# Side-chain swaps in a minibinder against a flavin reductase like domain-containing protein

The target is a flavin reductase like domain-containing protein.

Target sequence: MELELKNWYKILSPRTVVLISTIDAQGKSNAAPYSFVMPISCQPAMIGFASAPKHHTLFNIRQTKEFIINIPSEGIIDQVWQCAKPYPQGVSEIKETGLTEEKARKVSIPRIGECLGWFECRCEFEKEIGDHVMVVGHVLHAEVRDEWWKDDKYLAISAKPLLHIGGAEFAIPGWATEPVEQ

Starting binder: MKYEEFSPKMQEVFDAFGVYGSFSKFFYSPEERVKVMREALEKYSDYIDNLSEEEIEELIEEYKEYLQ

The predicted pose of the binder on its target:
């Protein structure tokens, strides 16, 4: 089936879901879900995401140059959903949804304790691209819960990270598969 | 509709909630966004100079035009 171009991106699902936390100039935390997110560079460690031009996340990053990529699992899918509601600046989605603020290692922003892992980032640059602003940041600290890391491998199937299909529809990894070697 | 074409009060709402140009449509449908936006205006009205119920409904009608 040929797709109308307004729908082009929908077959690039499922995508990784993250909660991006930031703080405002008054130190009030903010969090919102994103699925336009990807690794950019392995060395130096860099990650990118796309934000709406007037989103609080972007405004806060312009003020502080810091953000945290919090990786949610299936267990907090409802809180991830509620973080996408409109909240005025100065109201913390973390607190409003009953999530837990934890002290970060390298940045001033609280991280979300219920998540399976974290990237603590400093913004390198932003770029207007069509109807989004791409943010690229350096990863200053990367951490994952001990139960999801064994023998230098991320246990993604057991960790059950959220994947976004679209709208209210999410997925989790079901099983791993490998190519048949010759 | 461009941001500048909305009423000054609607622009204030867009700025306070960070919802103009948002592609939150990847999460909430247009109907759900109207519902949650109305709820947000009611719950957080003191962030927008304590809106009356009439003012909220006027803003919601503008917001519906934005979603089109």
């Amino acid at each position: 089936m040929e797709l109308e171009l307004k729908n082009w991106y929908k077959i690039l699902s499922p995508r990784t879901v993250v909660l991006i936390s930031t703080i405002d100039a008054q130190g009030k935390s903010n969090a919102a879900p994103y699925s336009f997110v990807m690794p950019i560079s392995c060395q130096p460690a860099m990650i990118g995401f796309a934000s709406a031009p007037k989103h609080h996340t972007l405004f806060n990053i312009r003020q502080t140059k810091e953000f945290i990529i919090n990786i949610p699992s299936e267990g907090i899918i409802d809180q991830v959903w509620q973080c996408a509601k409109p909240y005025p600046q100065g109201v913390s989605e973390i607190k409003e949804t009953g999530l837990t603020e934890e002290k970060a290692r390298k940045v001033s922003i609280p991280r979300i304790g219920e998540c399976l892992g974290w990237f603590e980032c400093r913004c390198e640059f932003e770029k207007e691209i069509g109807d989004h602003v791409m943010v690229v940041g350096h990863v200053l600290h990367a951490e994952v819960r001990d139960e999801w890391w064994k023998d230098d491998k991320y246990l993604a199937i057991s960790a059950k990270p959220l994947l976004h299909i679209g709208g209210a529809e999410f997925a989790i990894p079901g099983w791993a598969t490998e190519p048949v070697e010759q | 509709m461009k941001y500048e074409e909305f009423s000054p009060k609607m622009q204030e709402v867009f700025d306070a909630f960070g919802v103009y140009g948002s592609f939150s449509k990847f999460f909430y449908s247009p109907e759900e966004r109207v519902k949650v936006m109305r709820e947000a205006l009611e719950k957080y009205s003191d962030y927008i100079d304590n809106l009356s119920e009439e003012e909220i409904e006027e803003l919601i009608e503008e917001y519906k035009e934005y979603l089109q």

All structures and binding effects here come from computed models of the complex, not from measurements.

## Candidate 1: Val36→Leu

Val36→Leu, in the binder's third helix, leaves predicted binding about the same. Leucine covers the target's Lys85 and Pro86 just as valine does, so its extra carbon finds no new partner. Hydrogen bonds from binder Phe26 to target His164 and from binder Tyr28 to target Trp81 disappear at no evident net cost. The starting design remains the parent, the best design so far.

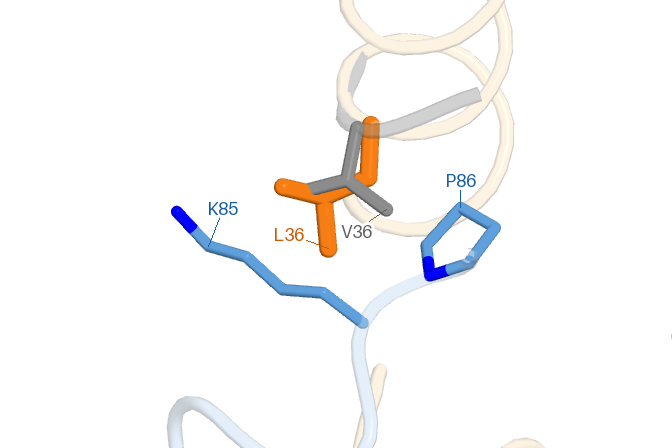
Val36→Leu beside target Lys85 and Pro86, with the old side chain gray, the new one orange and target residues blue. The close-ups each come from a single predicted structure, whose polar contacts are dashed; the discussion ignores those that don't recur across predictions.

## Candidate 2: Tyr44→Ile

Tyr44→Ile is predicted to weaken binding sharply. From the third helix, tyrosine lies against the target's Tyr87, Pro88 and Val91 and hydrogen-bonds to its Glu96. With isoleucine, the model cannot place the binder reliably. A short, branched side chain probably cannot cover the same surface as the ring, so Tyr44 stays.

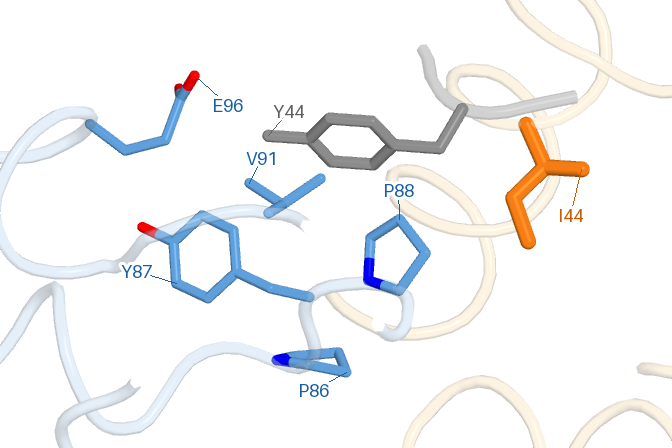
Tyr44→Ile with target Tyr87, Pro88, Val91 and Glu96.

## Candidate 3: Lys43→Arg

The predicted effect of Lys43→Arg is neutral. Both residues reach from the third helix to form a salt bridge with the target's Glu96, so either positive group appears to serve. The parent keeps lysine.

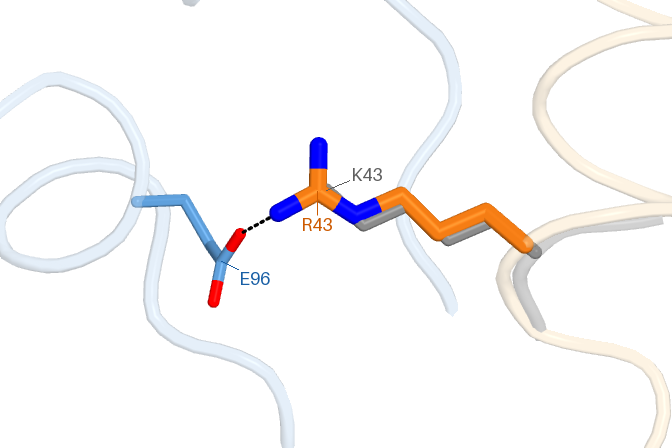
Lys43→Arg next to target Glu96.

## Candidate 4: Tyr20→Phe + Ala40→Val

Tyr20→Phe + Ala40→Val is strongly disfavored by the calculation and is discarded. Binder loop position 20 still touches target Lys54, and position 40 in the third helix still touches target Pro86. Binder Tyr28 loses its hydrogen bond to target Trp81, but that was harmless in candidate 1, so the contacts don't explain the drop. Valine might crowd the proline or the missing hydroxyl might matter; the pair cannot tell us which.

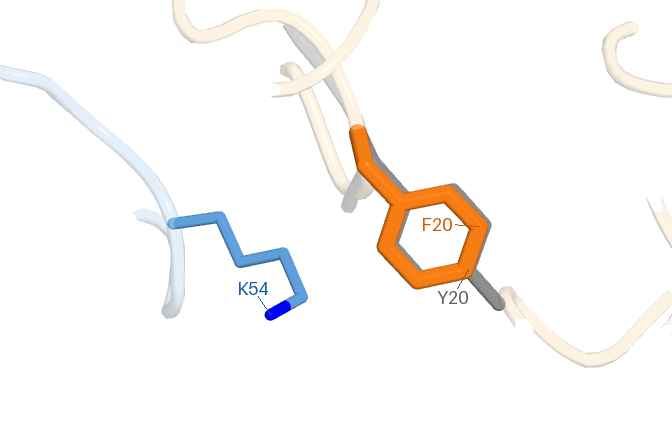
Tyr20→Phe alongside target Lys54.

## Candidate 5: Phe23→Leu

Phe23→Leu, in the second helix, makes no clear difference to predicted binding. Phenylalanine rests on the target's His132, while leucine also reaches its Tyr34 and Ser51. Binder Phe27 picks up target Val17, and binder Tyr28 loses its hydrogen bond to target Trp81. A ring seems unnecessary at position 23, but the parent stands.

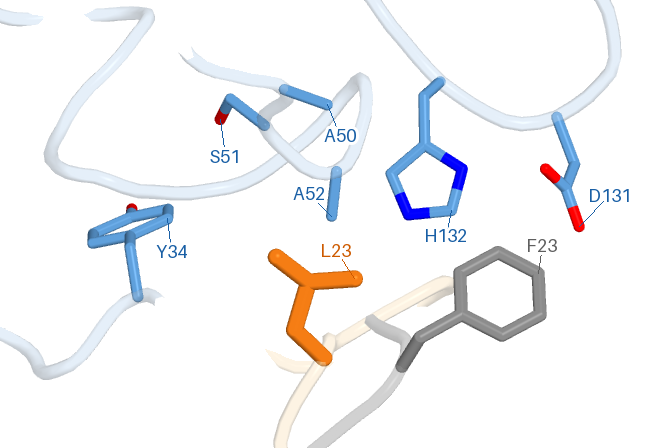
Phe23→Leu among target Tyr34, Ser51 and His132.

## Candidate 6: Phe26→Leu + Glu32→Asp

Phe26→Leu + Glu32→Asp gives about as good a predicted binder as the parent and is not adopted. In the second helix, leucine keeps the hydrophobic contact with target Tyr9 and Phe36 and the backbone bond to target Gly167, though the bond to His164 goes. Binder Glu32, in the third helix, only grazes target Trp81, so little is lost when the shorter aspartate makes no lasting contact.

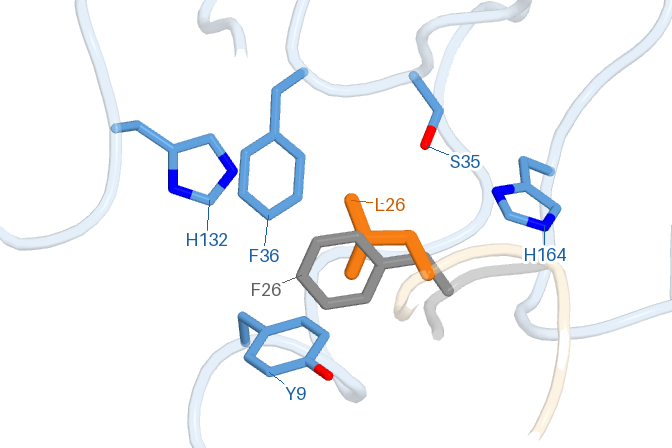
Phe26→Leu near target Tyr9, Phe36 and His164.

## Candidate 7: Ala16→Gln

Ala16→Gln is predicted to strengthen binding. This first-helix position already uses its backbone to hydrogen-bond with the target's His56 and Gln89. Glutamine keeps those bonds and adds packing against target Pro88, which alanine does not reach. That extra coverage is the likely source of the gain, and this design becomes the parent.

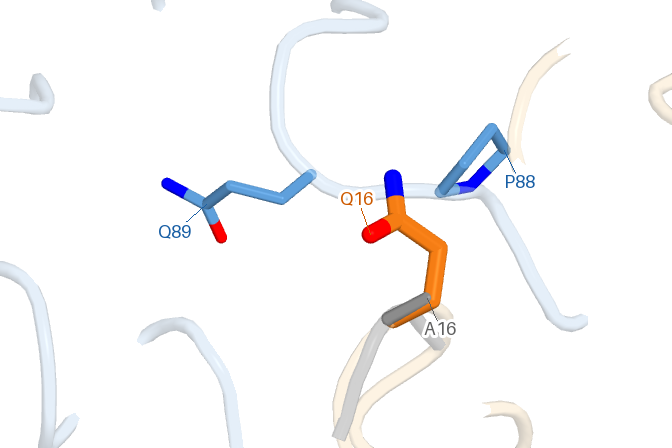
Ala16→Gln beside target Pro88 and Gln89.

## Candidate 8: Phe23→Met + Tyr44→Phe

Phe23→Met + Tyr44→Phe has no clear effect on the complex's predicted stability, and neither swap is kept. In the current parent, Phe23 sits on target Ala52; methionine instead meets Tyr34, Ser51 and His132, and binder Phe27 gains target Val17. Binder Phe44 gives up the hydrogen bond to target Glu96 but still covers Tyr87, Pro88 and Val91. Set beside candidate 2, this suggests the ring matters more than the hydroxyl, although methionine could be masking a loss.

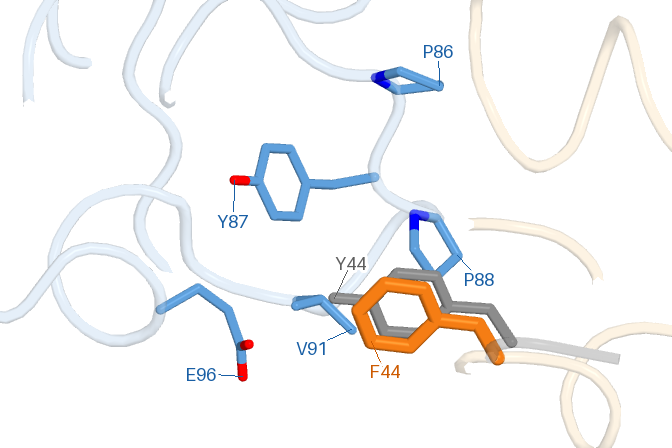
Tyr44→Phe with target Tyr87, Pro88, Val91 and Glu96.

## Candidate 9: Gln16→His + Tyr47→Phe

Gln16→His + Tyr47→Phe is predicted to destabilize the complex. Histidine retains the contact with target Pro88 and the backbone bond to Gln89, but not the bond to His56. In the binder's third helix, Tyr47 lies on target Pro88 and Val91, whereas phenylalanine has no consistent partner. Either loss could account for the result, and both swaps are dropped.

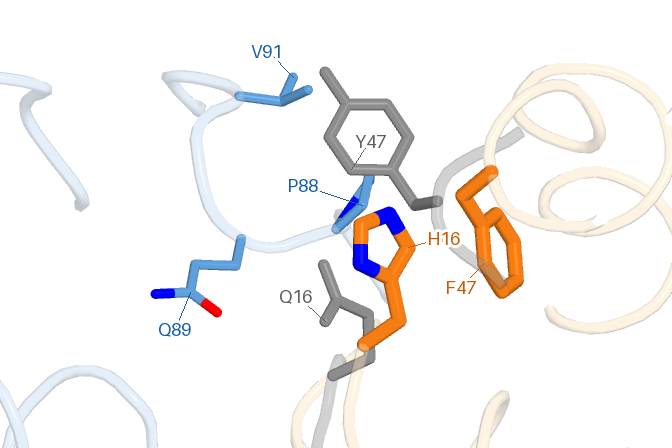
Gln16→His + Tyr47→Phe around target Pro88, Gln89 and Val91.

## Candidate 10: Gly21→Ile

Gly21→Ile yields a poorer predicted binder. This loop glycine only brushes the target's Ala52 and Pro53. Isoleucine settles against Pro53, while binder Phe26 loses its backbone bond to target His164, a loss tolerated earlier. Perhaps the loop needs a backbone shape that is easy for glycine and strained for a branched residue. Gly21 stays.

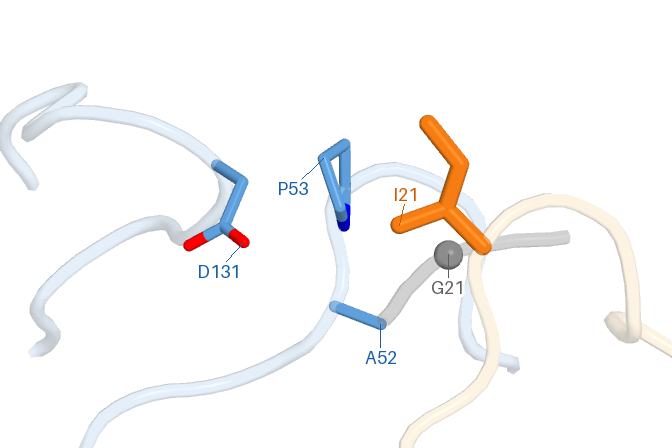
Gly21→Ile near target Ala52 and Pro53.

## Candidate 11: Phe23→Arg + Phe26→His

Phe23→Arg + Phe26→His is neither favored nor disfavored by the calculation, so the parent carries on. Arginine leaves target Ala52 and finds no stable replacement. Binder His26 keeps target Tyr9, Phe36 and the backbone bonds but loses His132, which Phe26 touches in this parent. Binder Phe27 again gains target Val17. Both swapped positions appear to tolerate polar side chains.

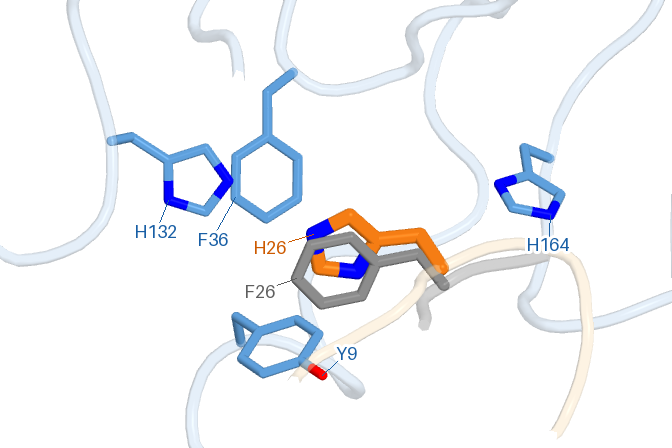
Phe26→His among target Tyr9, Phe36, His132 and His164.

## Candidate 12: Phe17→Gln

The predicted effect of Phe17→Gln is strongly negative. From the first helix, phenylalanine spans the target's Pro86, Tyr87 and Pro88, a run of rings well suited to an aromatic partner. Glutamine loses Pro88 and puts a polar amide against the rest, probably a poor match for this surface. The swap is rejected.

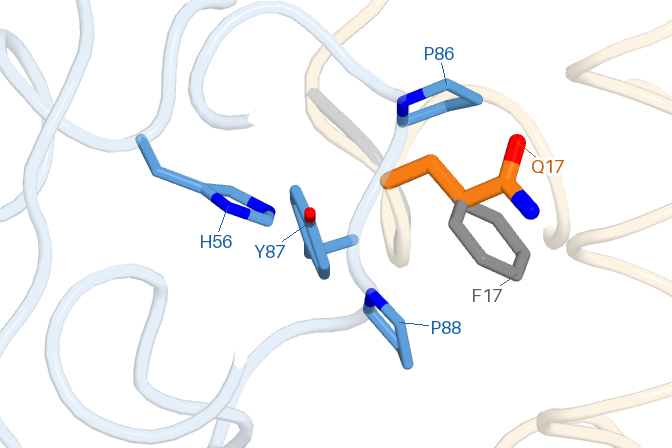
Phe17→Gln against target Pro86, Tyr87 and Pro88.

## Candidate 13: Phe17→Leu

Phe17→Leu is predicted to weaken binding, though less than glutamine does. Leucine touches the same target Pro86, Tyr87 and Pro88, but binder Met37 loses its contact with Pro86. Together, the two variants suggest that hydrophobicity does part of the job and a broad, flat ring does the rest. Phe17 is retained.

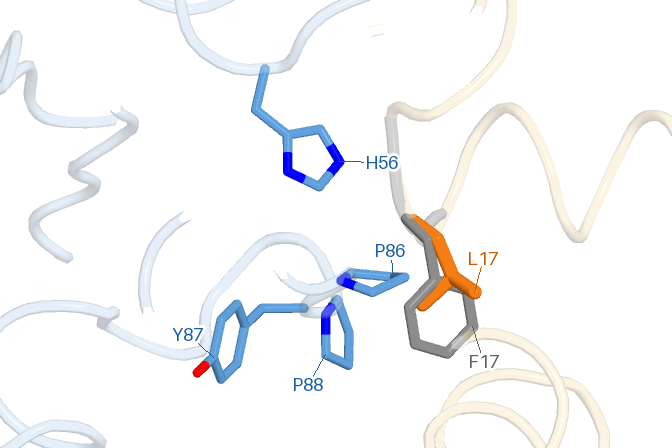
Phe17→Leu against target Pro86, Tyr87 and Pro88.

## Candidate 14: Phe23→Trp

With Phe23→Trp, predicted binding is essentially unchanged. The larger ring trades the target's Ala52 for His55 and Ala84. There seems to be room for bulk here but no reward for it, and the parent stays as it is.

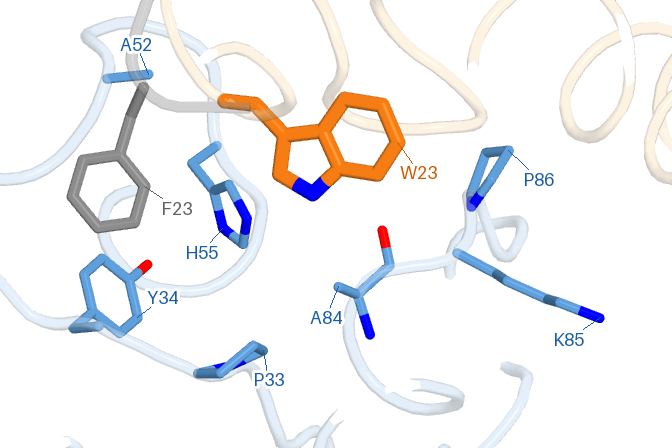
Phe23→Trp with target Ala52, His55 and Ala84.

## Candidate 15: Phe26→Asp + Glu32→Ile

Phe26→Asp + Glu32→Ile comes out level with the parent in the calculation and is not carried forward. Aspartate gives up the packing on target Tyr9, Phe36 and His132 and only skims His164 and Gly167. Isoleucine, like glutamate, hardly meets target Trp81. Binder Tyr28 gains a hydrogen bond to the target's Lys85 backbone, while binder Phe27 loses target Ala84. Unless these shifts compensate, Phe26 contributes less than its contacts imply.

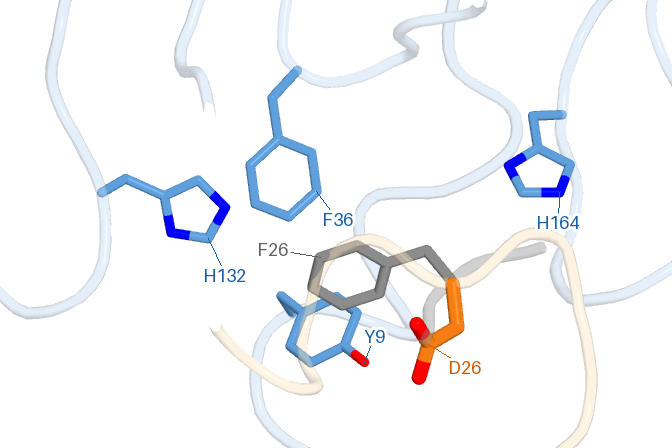
Phe26→Asp near target Tyr9, Phe36, His132 and His164.

## Candidate 16: Tyr3→Trp

Tyr3→Trp does not noticeably shift predicted binding. Either ring, in the loop at the binder's N-terminus, lies against the target's Lys54. Tryptophan's extra area finds nothing new, so tyrosine remains.

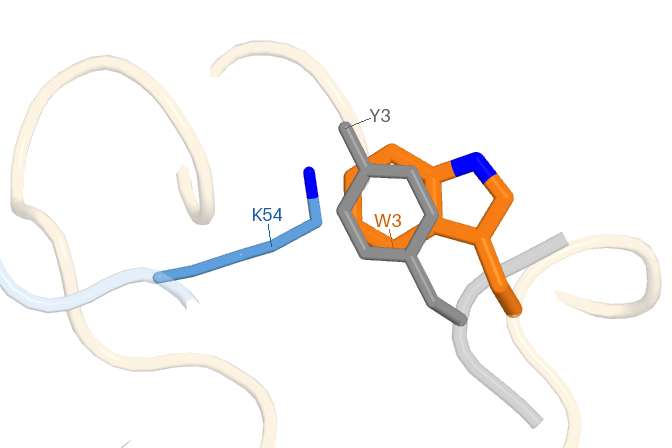
Tyr3→Trp beside target Lys54.

## Candidate 17: Tyr3→Leu + Gln16→Leu

Tyr3→Leu + Gln16→Leu is disfavored by the calculation and is set aside. Binder Leu3 makes only glancing contact with target Lys54. Binder Leu16 preserves the Pro88 packing and the backbone bonds to the target, and binder Phe23 gains target Pro86. The lost ring at position 3 is a plausible cause, but leucine may also suit position 16 less well than glutamine.

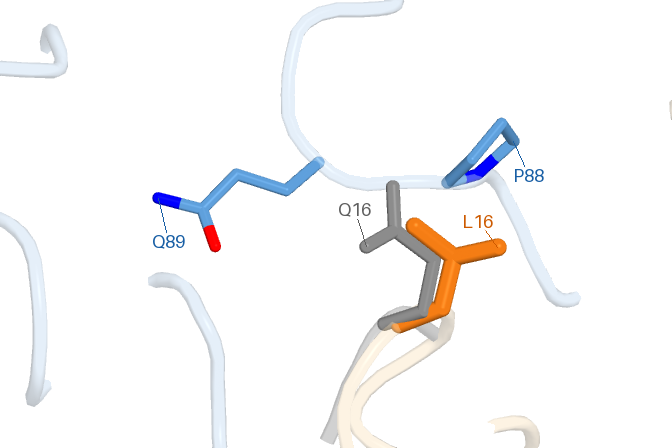
Gln16→Leu next to target Pro88 and Gln89.

## Candidate 18: Phe23→Asn + Val36→Tyr

Phe23→Asn + Val36→Tyr is predicted to stabilize the complex and becomes the parent. Asparagine packs against target Tyr34 and hydrogen-bonds to the Ala52 backbone, something phenylalanine's side chain cannot do. Tyrosine offers a broader face to the same target Lys85 and Pro86 that valine touches.

Elsewhere, binder Phe27 gains target Val17, binder Tyr28 bonds to the target's Lys85 backbone, and binder Glu32 packs on target Trp81. Binder Phe26 loses its bond to target His164. Neither swap is tested alone, so the credit belongs to the pair.

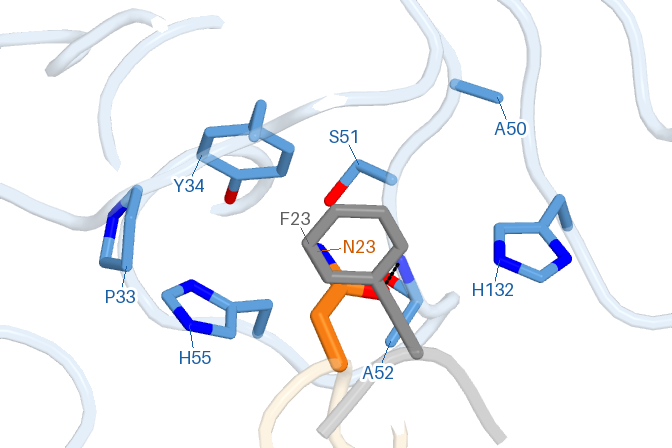
Phe23→Asn with target Tyr34 and Ala52.

## What this target wants from a binder

The best design is candidate 18, which carries Ala16→Gln + Phe23→Asn + Val36→Tyr. It is a far better predicted binder than the start, with a confidently modelled interface.

Final binder: MKYEEFSPKMQEVFDQFGVYGSNSKFFYSPEERVKYMREALEKYSDYIDNLSEEEIEELIEEYKEYLQ

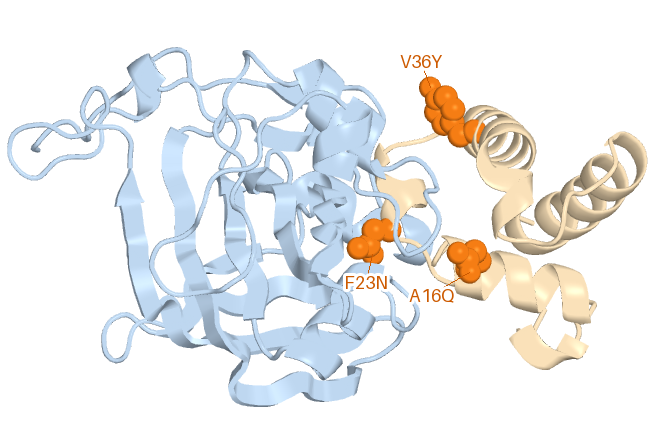
The final complex, with the target pale blue, the binder pale orange and side chains that differ from the start as orange spheres.

Above all, the predictions favor covering the target's Pro86–Tyr87–Pro88 loop and nearby Val91 with aromatic rings. Binder position 17 does best with phenylalanine, and position 44 appears to accept tyrosine or phenylalanine. Glutamine at binder position 16 extends that coverage while its backbone bonds to target His56 and Gln89.

Around this core, the calculation favors Asn23 and Tyr36 together on the binder, and accepts lysine or arginine at position 43, opposite target Glu96. An aromatic at binder position 3 is the safer choice against target Lys54. Binder Phe27 and Tyr28 make broad contact around target Trp81 and Ala84, but they are never swapped, so their importance is inferred from the structure alone. Binder positions 23, 26 and 32 tolerate widely varied side chains.

The predictions argue against losing the ring at binder position 17 or 44 and against replacing Gly21 with a bulky, branched residue. Binder Tyr20, Ala40 and Tyr47 are also best left alone, though the evidence there comes only from paired swaps.